# Notebook: a helical minibinder against a DUF1902 domain protein

The target was a DUF1902 domain-containing protein from Vibrionales, modelled as the chain below, which may be one domain of a longer protein.

Target sequence: MQHNENTMYAYVYKGQNGTDNTLIATIGNQEKPLVSNCLDEIKNMSNLAIDLAAQHNLRVKLVKYQKEQEIDFGMFFK

The site combined a helical face with the edge of a sheet. Target helix residues Leu39, Ile42, Ala49, Ile50, Ala53 and Ala54 offered greasy surface, broken by charged or polar Asp40, Lys43, Asn47 and Asp51. Strand residues Tyr9, Tyr11, Leu62 and Lys64 lay alongside, with loop residues Asn57 and Leu58 at the margin.

The binder was a small helical protein of 91 residues.

Starting binder sequence: SVLDLRRRYFRALIWIAIIVLAKLDGQPPEEYFEELKKALARFTVGGGKKREAVEIAERIVRDPDLTEEEIMEGFRRVVELIEEVAAEEAQ

Modelled complex:
């Protein structure tokens, strides 16, 4: 299992306002954003991303986000 | 059909993106390269261009010393080849 705690991967597309929107699959009554910190999970989502891109003719890309900062709320407690 | 051709095109591009991310993160890309080869095999035309695309991708996958720029430049060429194959298939 390959995890990267400082990295998040997402399938995204360009929205109408030119910003990246996370690709969201609807499974039953639930919406599942196609995001994970694990490339194996991104691989397992690939058919969902392919189908959505093809159905809606979306320019989908895979984006890597790196954790830039964190503020641990524990530092506010004694 | 138009839908089916779009599916083949995006499948190839998505596996390229996964390979690039694996390479840049220092994770083994070989399983994902196999999926790219399967994706390219779904096109019925463009045999020479598909072969060139596979050769470029394989070279990148096998070389652990490539810079990010070299990886991206190589896969840009692969995408150009795939776009040409998809255009030929659409005719």
């Amino acid at each position: 299992m390959q995890h990267n705690e400082n990295t998040m991967y997402a399938y995204v597309y360009k929205g109408q306002n030119g910003t990246d929107n996370t690709l969201i699959a609807t499974i039953g009554n639930q919406e599942k954003p196609l995001v994970s910190n694990c490339l194996d999970e991104i691989k397992n989502m690939s058919n969902l991303a392919i189908d959505l891109a093809a159905q809606h003719n979306l320019r989908v890309k895979l984006v890597k986000y790196q954790k830039e900062q964190e503020i641990d709320f524990g530092m506010f407690f004694k | 059909s138009v839908l089916d051709l779009r599916r083949r095109y995006f499948r190839a591009l998505i596996w390229i993106a996964i390979i690039v991310l694996a390479k840049l993160d220092g994770q083994p890309p070989e399983e994902y390269f196999e999926e790219l080869k399967k994706a390219l095999a779904r096109f019925t035309v463009g045999g020479g261009k598909k072969r060139e695309a596979v050769e470029i991708a394989e070279r990148i996958v096998r070389d652990p010393d490539l810079t990010e720029e070299e990886i991206m430049e190589g896969f840009r060429r692969v995408v150009e080849l795939i776009e040409e194959v998809a255009a030929e298939e659409a005719q």

Its helix 1 carried most of the interface, from Leu3 to Asp25, while Glu31 and Tyr32 on helix 2 reached target Lys43 and Asp40. Structures and outcomes alike were computed, never measured: each change was judged by modelling the complex and rating its interface.

## Along helix 1 and into helix 2

**Step 1.** Grafting L3K + F10M + L21V onto the running best loosened its predicted grip on the target. Leu3 had packed against target Ala54, Phe10 against Ala53 and Ala54, and Leu21 against Tyr9, Leu39, Leu62 and Lys64. The new contacts could not be modelled reliably. Lysine probably suited the greasy spot at Ala54 poorly, but the three changes cannot be separated. The starting binder stayed in place.

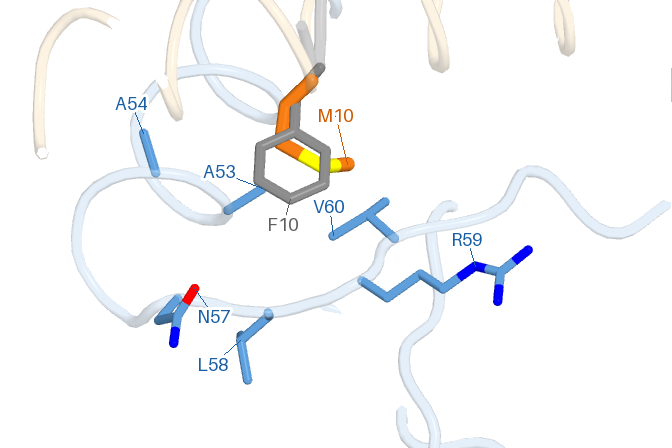
Close-up of F10M, with the old side chain in gray, the new one in orange and target residues including Ala53, Ala54 and Leu58 in blue. In every panel, a dashed line is a polar contact in that particular model; some don't hold up in repeat predictions, and the text doesn't count them.

**Step 2.** Binding verdict, D25Q in the binder: predicted to have worsened. Asp25, late in helix 1, had formed a salt bridge with target Lys64 and a hydrogen bond to Tyr9. Glutamine is polar but uncharged, so loss of the salt bridge probably mattered, though the new pose was too uncertain to show it. Asp25 was kept.

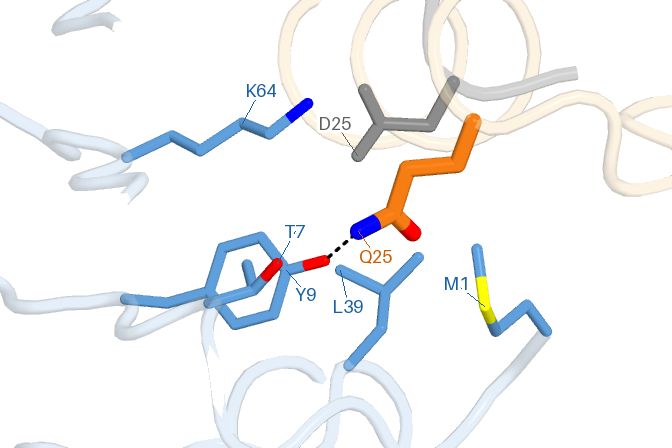
Close-up of D25Q, with target residues including Tyr9, Leu39 and Lys64.

**Step 3.** Under L21I + A22Y + E31Q, the interface with the target was predicted to become weaker. Leu21 had packed against Tyr9, Leu39, Leu62 and Lys64, Ala22 had only grazed Leu39, and Glu31 had paired its charge with Lys43. Glutamine could not keep that charge pairing, a plausible part of the loss. With no dependable new pose, blame could not be divided, and all three original residues remained.

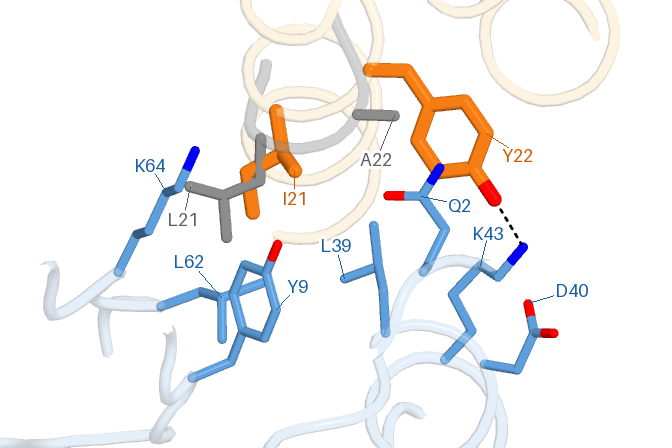
Close-up of L21I and A22Y, with target residues including Tyr9, Leu39, Leu62 and Lys64.

## The middle of helix 1 and its neighbors

**Step 4.** Grafting W15F onto the running best improved its predicted grip on the target. Trp15 had packed against target Lys43 and Ser46, and Phe15 did the same. Elsewhere, binder Tyr32 gained packing on Leu39 and a hydrogen bond to the backbone of Asp40, while Ile14 lost its contact with Ala49. The smaller aromatic ring perhaps let the neighboring residues settle better. W15F was carried forward.

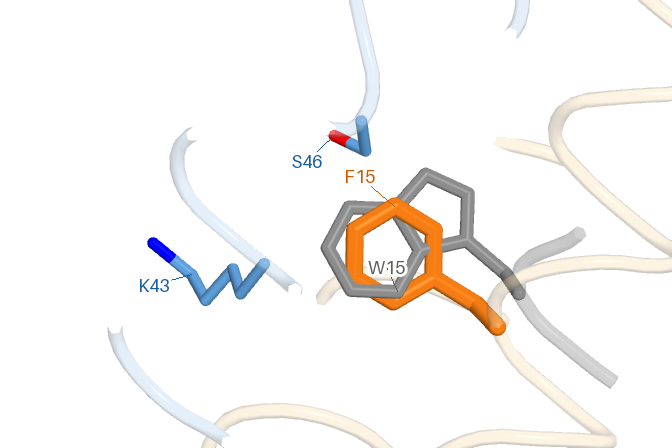
Close-up of W15F, with target residues Lys43 and Ser46.

**Step 5.** Binding verdict, I18V + A22G + Y32L in the binder: predicted to have worsened by a large margin. Ile18 had packed against target Ile42 and Leu62, and Ala22 had grazed Leu39. Tyr32 had packed on Leu39 and Lys43 and hydrogen-bonded to Asp40, which leucine's side chain cannot do. That loss probably contributed, but the pose was unclear and the changes came together. The running best, with Phe15, stood.

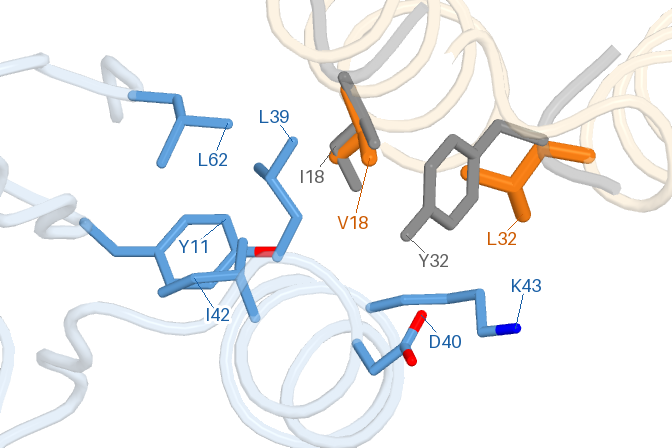
Close-up of I18V and Y32L, with target residues including Leu39, Asp40, Ile42, Lys43 and Leu62.

**Step 6.** Under F10H, the interface with the target was predicted to become much stronger. Phe10 had packed on target Ala53; His10 touched both Ala53 and Ala54. Binder Ile14 regained contact with Ala49, and Asp25 now packed on Lys64. Histidine keeps a flat ring but is smaller and more polar, which may suit this alanine surface near the loop. The contact changes were modest beside the size of the predicted gain. F10H was carried forward.

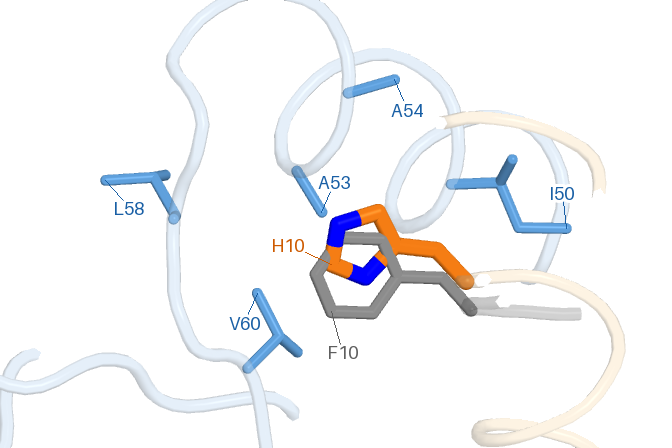
Close-up of F10H, with target residues including Ile50, Ala53, Ala54 and Leu58.

**Step 7.** Grafting A12L onto the running best loosened its predicted grip on the target. Position 12, in helix 1, had no steady target contact before or after. Yet His10 exchanged its packing on Ala54 for a hydrogen bond to the backbone of Leu58, Phe15 lost Ser46, and Tyr32 lost Leu39, while Ile18 gained Lys43. The bulkier leucine may have disturbed the binder's own packing. Ala12 was retained.

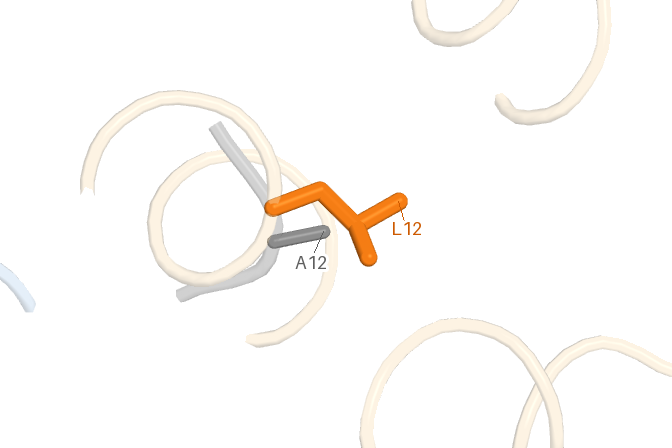
Close-up of A12L, where no target residue is close enough to be drawn.

## Position 21 and the strand edge

**Step 8.** Binding verdict, L21Q in the binder: predicted to be steady. Leu21 had packed on target Tyr9, Leu39 and Leu62; Gln21 packed on Tyr9, Leu39 and Lys64. Nearby, Ala17 lost its contact with Leu62. Glutamine is polar yet still long enough to reach this mixed patch, which may be why the trade came out even. Without a predicted gain, the running best kept Leu21.

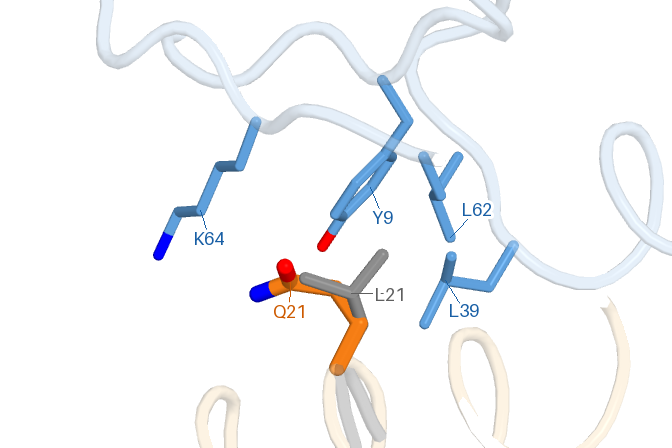
Close-up of L21Q, with target residues Tyr9, Leu39, Leu62 and Lys64.

**Step 9.** Under H10Y + I18L + D25S, the interface with the target was predicted to become far weaker. Tyr10 still packed on target Ala53 and Ala54 and added a hydrogen bond to the backbone of Leu58. Leu18 kept Ile42 and Leu62 and added Lys43. Ser25, however, merely grazed Tyr9 and Leu39, where Asp25 had held a salt bridge with Lys64 and a hydrogen bond to Tyr9. Loss of that charge was a likely contributor, though not an isolated one. None of the three was adopted.

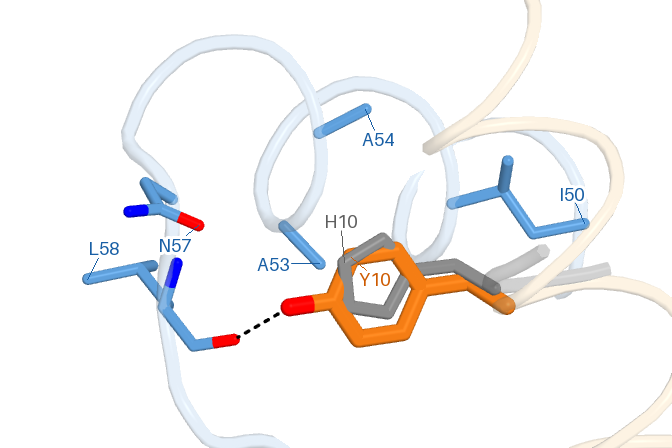
Close-up of H10Y, with target residues including Ala53, Ala54, Asn57 and Leu58.

**Step 10.** Grafting I18L + L21Q + V78I onto the running best left its predicted grip on the target about unchanged. Leu18 exchanged Ile42 for Leu39 and Lys43 while keeping Leu62. Gln21 kept Leu21's contacts and added Lys64. Position 78, on helix 4, touched nothing steadily in either form. Binder Gln27 gained Leu39, but Glu31 and Glu35 lost packing on Lys43, and Tyr32 lost its hydrogen bond to the backbone of Asp40. These gains and losses may have offset one another. The running best did not change.

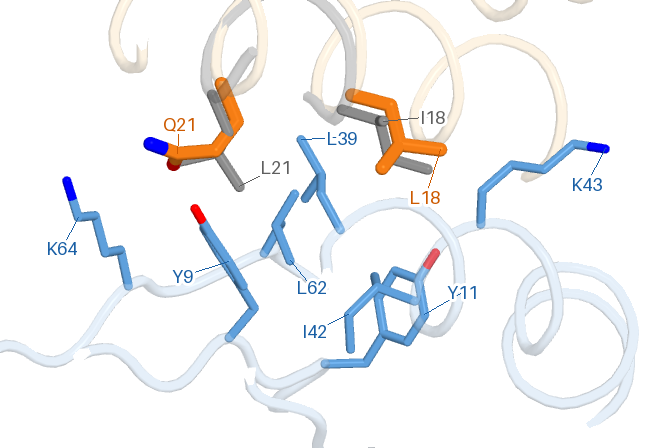
Close-up of L21Q and I18L, with target residues including Tyr9, Leu39, Ile42, Lys43, Leu62 and Lys64.

## Helix 2, then back along helix 1

**Step 11.** Binding verdict, E31M in the binder: predicted to have worsened. Glu31, on helix 2, had packed on target Lys43 and formed a salt bridge with it, despite sitting near like-charged Asp40. Met31 kept only the packing. Losing the charge pairing probably outweighed any relief from Asp40. On helix 1, Ile14 also lost Ala49 and Ile50. Glu31 stayed.

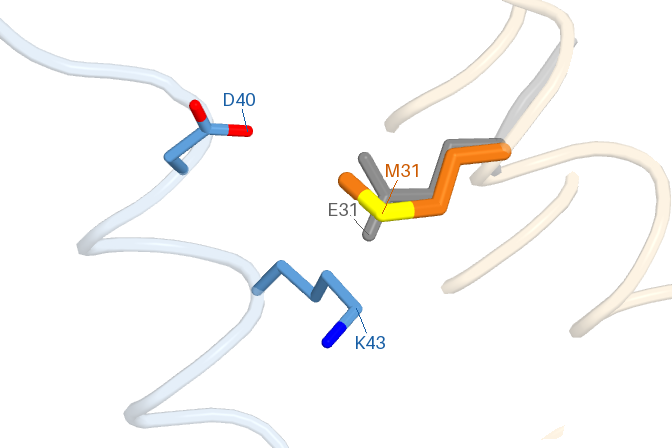
Close-up of E31M, with target residues Asp40 and Lys43.

**Step 12.** Under L3M + I14Q + L21Y, the interface with the target was predicted to become far weaker. Met3 still packed on target Ala54. Tyr21 held Tyr9, Leu39 and Leu62, adding Val63, Lys64 and a hydrogen bond to the backbone of Leu62. Gln14 kept Tyr11 and Ile50 but lost Ala49, gaining a hydrogen bond to Ser46. Arg6 lost its contacts with Ala54. Polar glutamine in a greasy pocket was a plausible weakness, but the substitutions were not separated. All three were dropped.

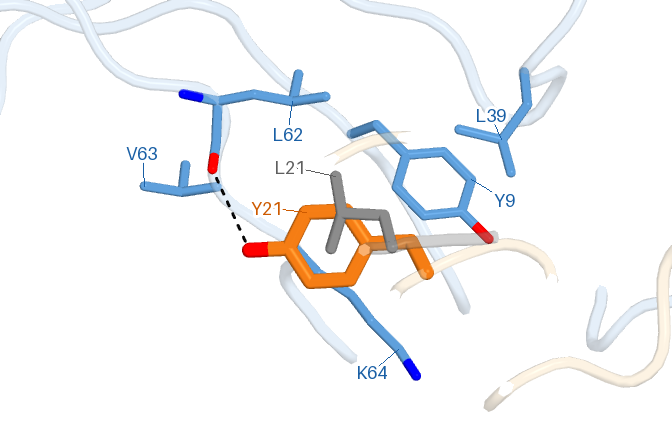
Close-up of L21Y, with target residues Tyr9, Leu39, Leu62, Val63 and Lys64.

**Step 13.** Grafting I14Q + F15D + A17M onto the running best greatly loosened its predicted grip on the target. Ile14 had packed on target Tyr11, Ala49 and Ile50, Phe15 on Lys43 and Ser46, and Ala17 on Leu62. Two greasy side chains had become polar or charged, which probably cost packing, even with Lys43 near Asp15. No trustworthy pose emerged to apportion the loss. The original trio remained.

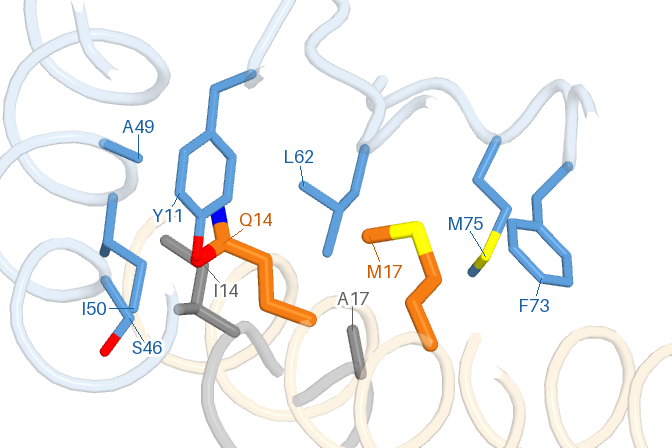
Close-up of I14Q and A17M, with target residues including Tyr11, Ala49, Ile50 and Leu62.

**Step 14.** Binding verdict, R6K + I18V + A22Y in the binder: predicted to have worsened by a large margin. Arg6 had hydrogen-bonded to the backbone of target Ala54 and packed on Ala54 and Asn57. Ile18 had covered Ile42 and Leu62, and Ala22 had grazed Leu39. Valine is smaller than isoleucine and may have filled its patch less well, but the new contacts were unclear and the causes inseparable. The running best was left as it was.

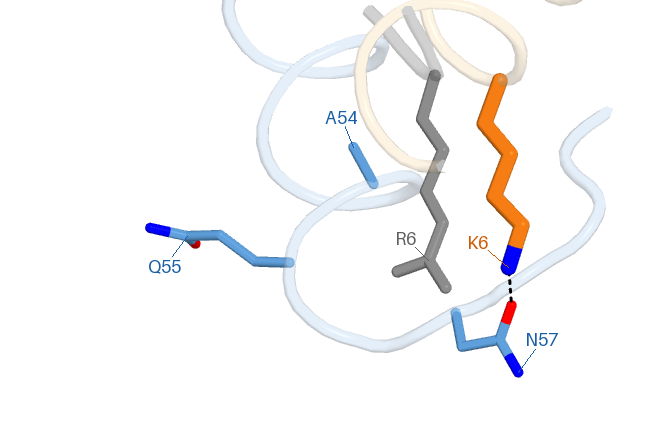
Close-up of R6K, with target residues Ala54, Gln55 and Asn57.

## The arginine positions and Ile14

**Step 15.** Under R7F, the interface with the target was predicted to become far weaker. Arg7 had packed on target Ile50 and Ala54 and formed a salt bridge with Asp51. Phe7 kept only Ala54. An uncharged ring cannot pair with Asp51, the likeliest reason for the loss. Phe15 also shifted from Lys43 and Ser46 to Ile50. Arg7 was kept.

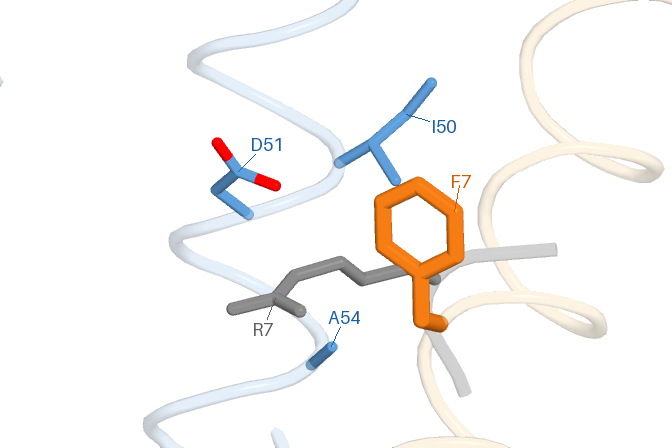
Close-up of R7F, with target residues Ile50, Asp51 and Ala54.

**Step 16.** Grafting R11D onto the running best greatly loosened its predicted grip on the target. Arg11 had hydrogen-bonded to target Asn47 and packed on Ile50; Asp11 kept only the packing. Ile14 lost Ala49 as well, and His10 exchanged Ala54 for a hydrogen bond to the backbone of Leu58. The shorter, oppositely charged side chain probably could not replace arginine's hold on Asn47. Arg11 remained.

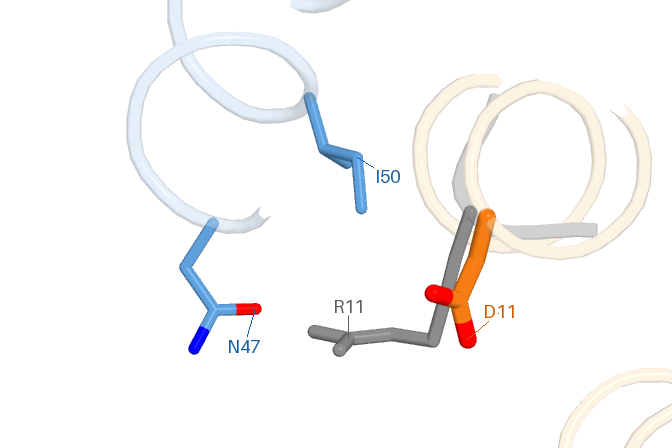
Close-up of R11D, with target residues Asn47 and Ile50.

**Step 17.** Binding verdict, I14S in the binder: predicted to have worsened by a large margin. Ile14 had packed on target Tyr11, Ala49 and Ile50, bridging strand and helix. Serine is small and polar, so it probably left that greasy pocket underfilled, though the new pose was not dependable. As the only change, it made the predicted cost of losing Ile14 clear. The isoleucine stayed.

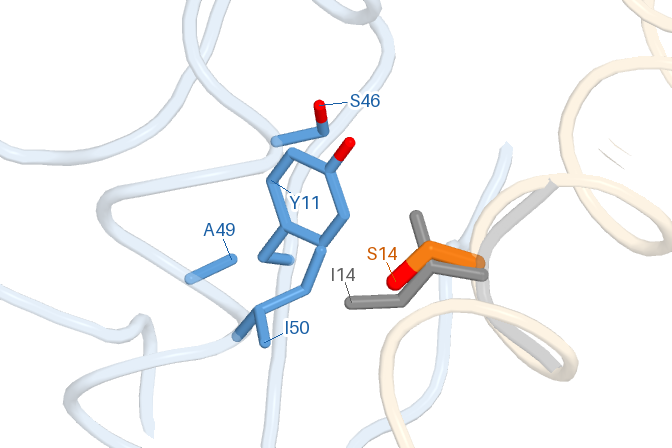
Close-up of I14S, with target residues Tyr11, Ser46, Ala49 and Ile50.

## Helix 4 and the alanine surface

**Step 18.** Under I18L + L21Q + F75E, the interface with the target was predicted to become stronger. Leu18 packed on target Leu39, Lys43 and Leu62, and Gln21 on Tyr9, Leu39, Leu62 and Lys64, as they had alongside V78I in step 10, where the prediction barely moved. Position 75, on helix 4, had no steady target contact in either form. F75E therefore looked like the difference, but it was never tried alone, and the contacts do not explain how it would help. All three substitutions were carried forward.

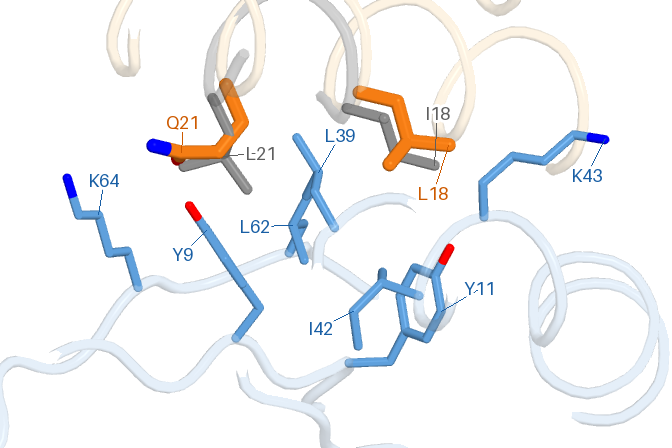
Close-up of L21Q and I18L, with target residues including Tyr9, Leu39, Ile42, Lys43, Leu62 and Lys64.

**Step 19.** Grafting H10L onto the running best loosened its predicted grip on the target. His10 had packed on target Ala53; Leu10 reached Ile50, Ala53 and Ala54. Arg6, however, switched its hydrogen bond from the backbone of Ala54 to that of Leu58 and lost Asn57, while Leu3 lost Gln55. More greasy contact at position 10 was evidently not enough, perhaps because it disturbed these neighbors. His10 stayed.

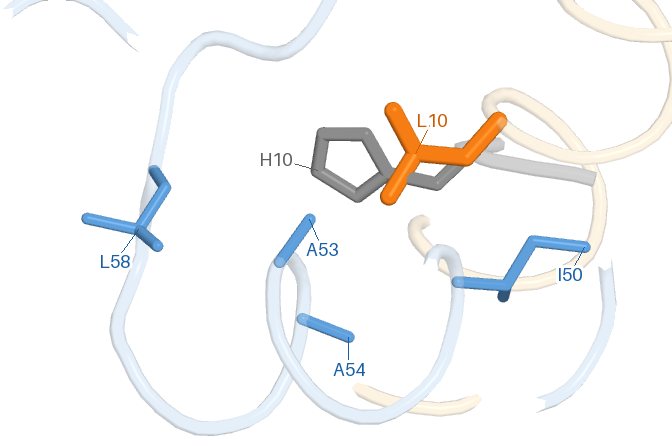
Close-up of H10L, with target residues Ile50, Ala53, Ala54 and Leu58.

The overall best was therefore the design from step 18, carrying F10H + W15F + I18L + L21Q + F75E relative to the start. Its predicted interface was far better than the starting one.

Final binder sequence: SVLDLRRRYHRALIFIALIVQAKLDGQPPEEYFEELKKALARFTVGGGKKREAVEIAERIVRDPDLTEEEIMEGERRVVELIEEVAAEEAQ

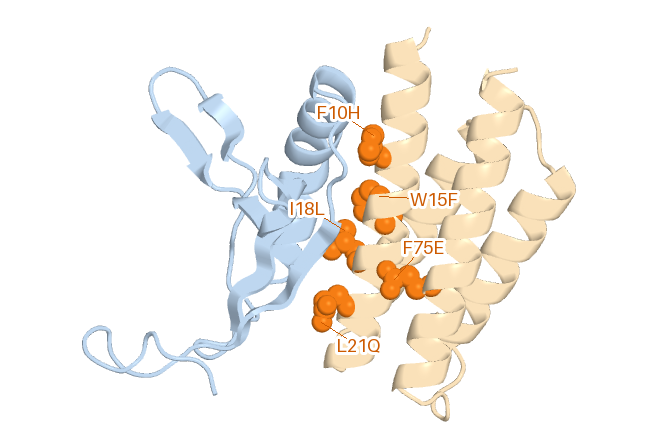
The whole final complex, with the target in pale blue, the binder in pale orange and the side chains that differ from the start as orange spheres.

## What this target wants from a binder

The predictions favored a helix laid across the target's helical face and strand edge, greasy in the center and charged at chosen points. Ile14 was central: serine alone was costly, and glutamine appeared only in losing combinations. Beside it, position 15 favored phenylalanine over tryptophan. Position 18 accepted leucine, while valine appeared only in combinations that lost.

Charge mattered where the target offered a partner. Arg7 for Asp51, Arg11 for Asn47, Asp25 for Lys64 and Glu31 for Lys43 each lost predicted binding when replaced singly. Arg6 and Tyr32 also made useful-looking contacts, but their replacements were tested only in company.

Position 10 favored histidine over phenylalanine and leucine; methionine and tyrosine fared poorly only within combinations. Position 21 tolerated glutamine as well as leucine. Ala12 was best left small, and F75E, away from the interface, remains a promising but unisolated change.

The predictions advise against polar replacements at Ile14, against removing paired charges, and against assuming that more contact means stronger binding. Whether any of these designs binds the real protein remains unknown.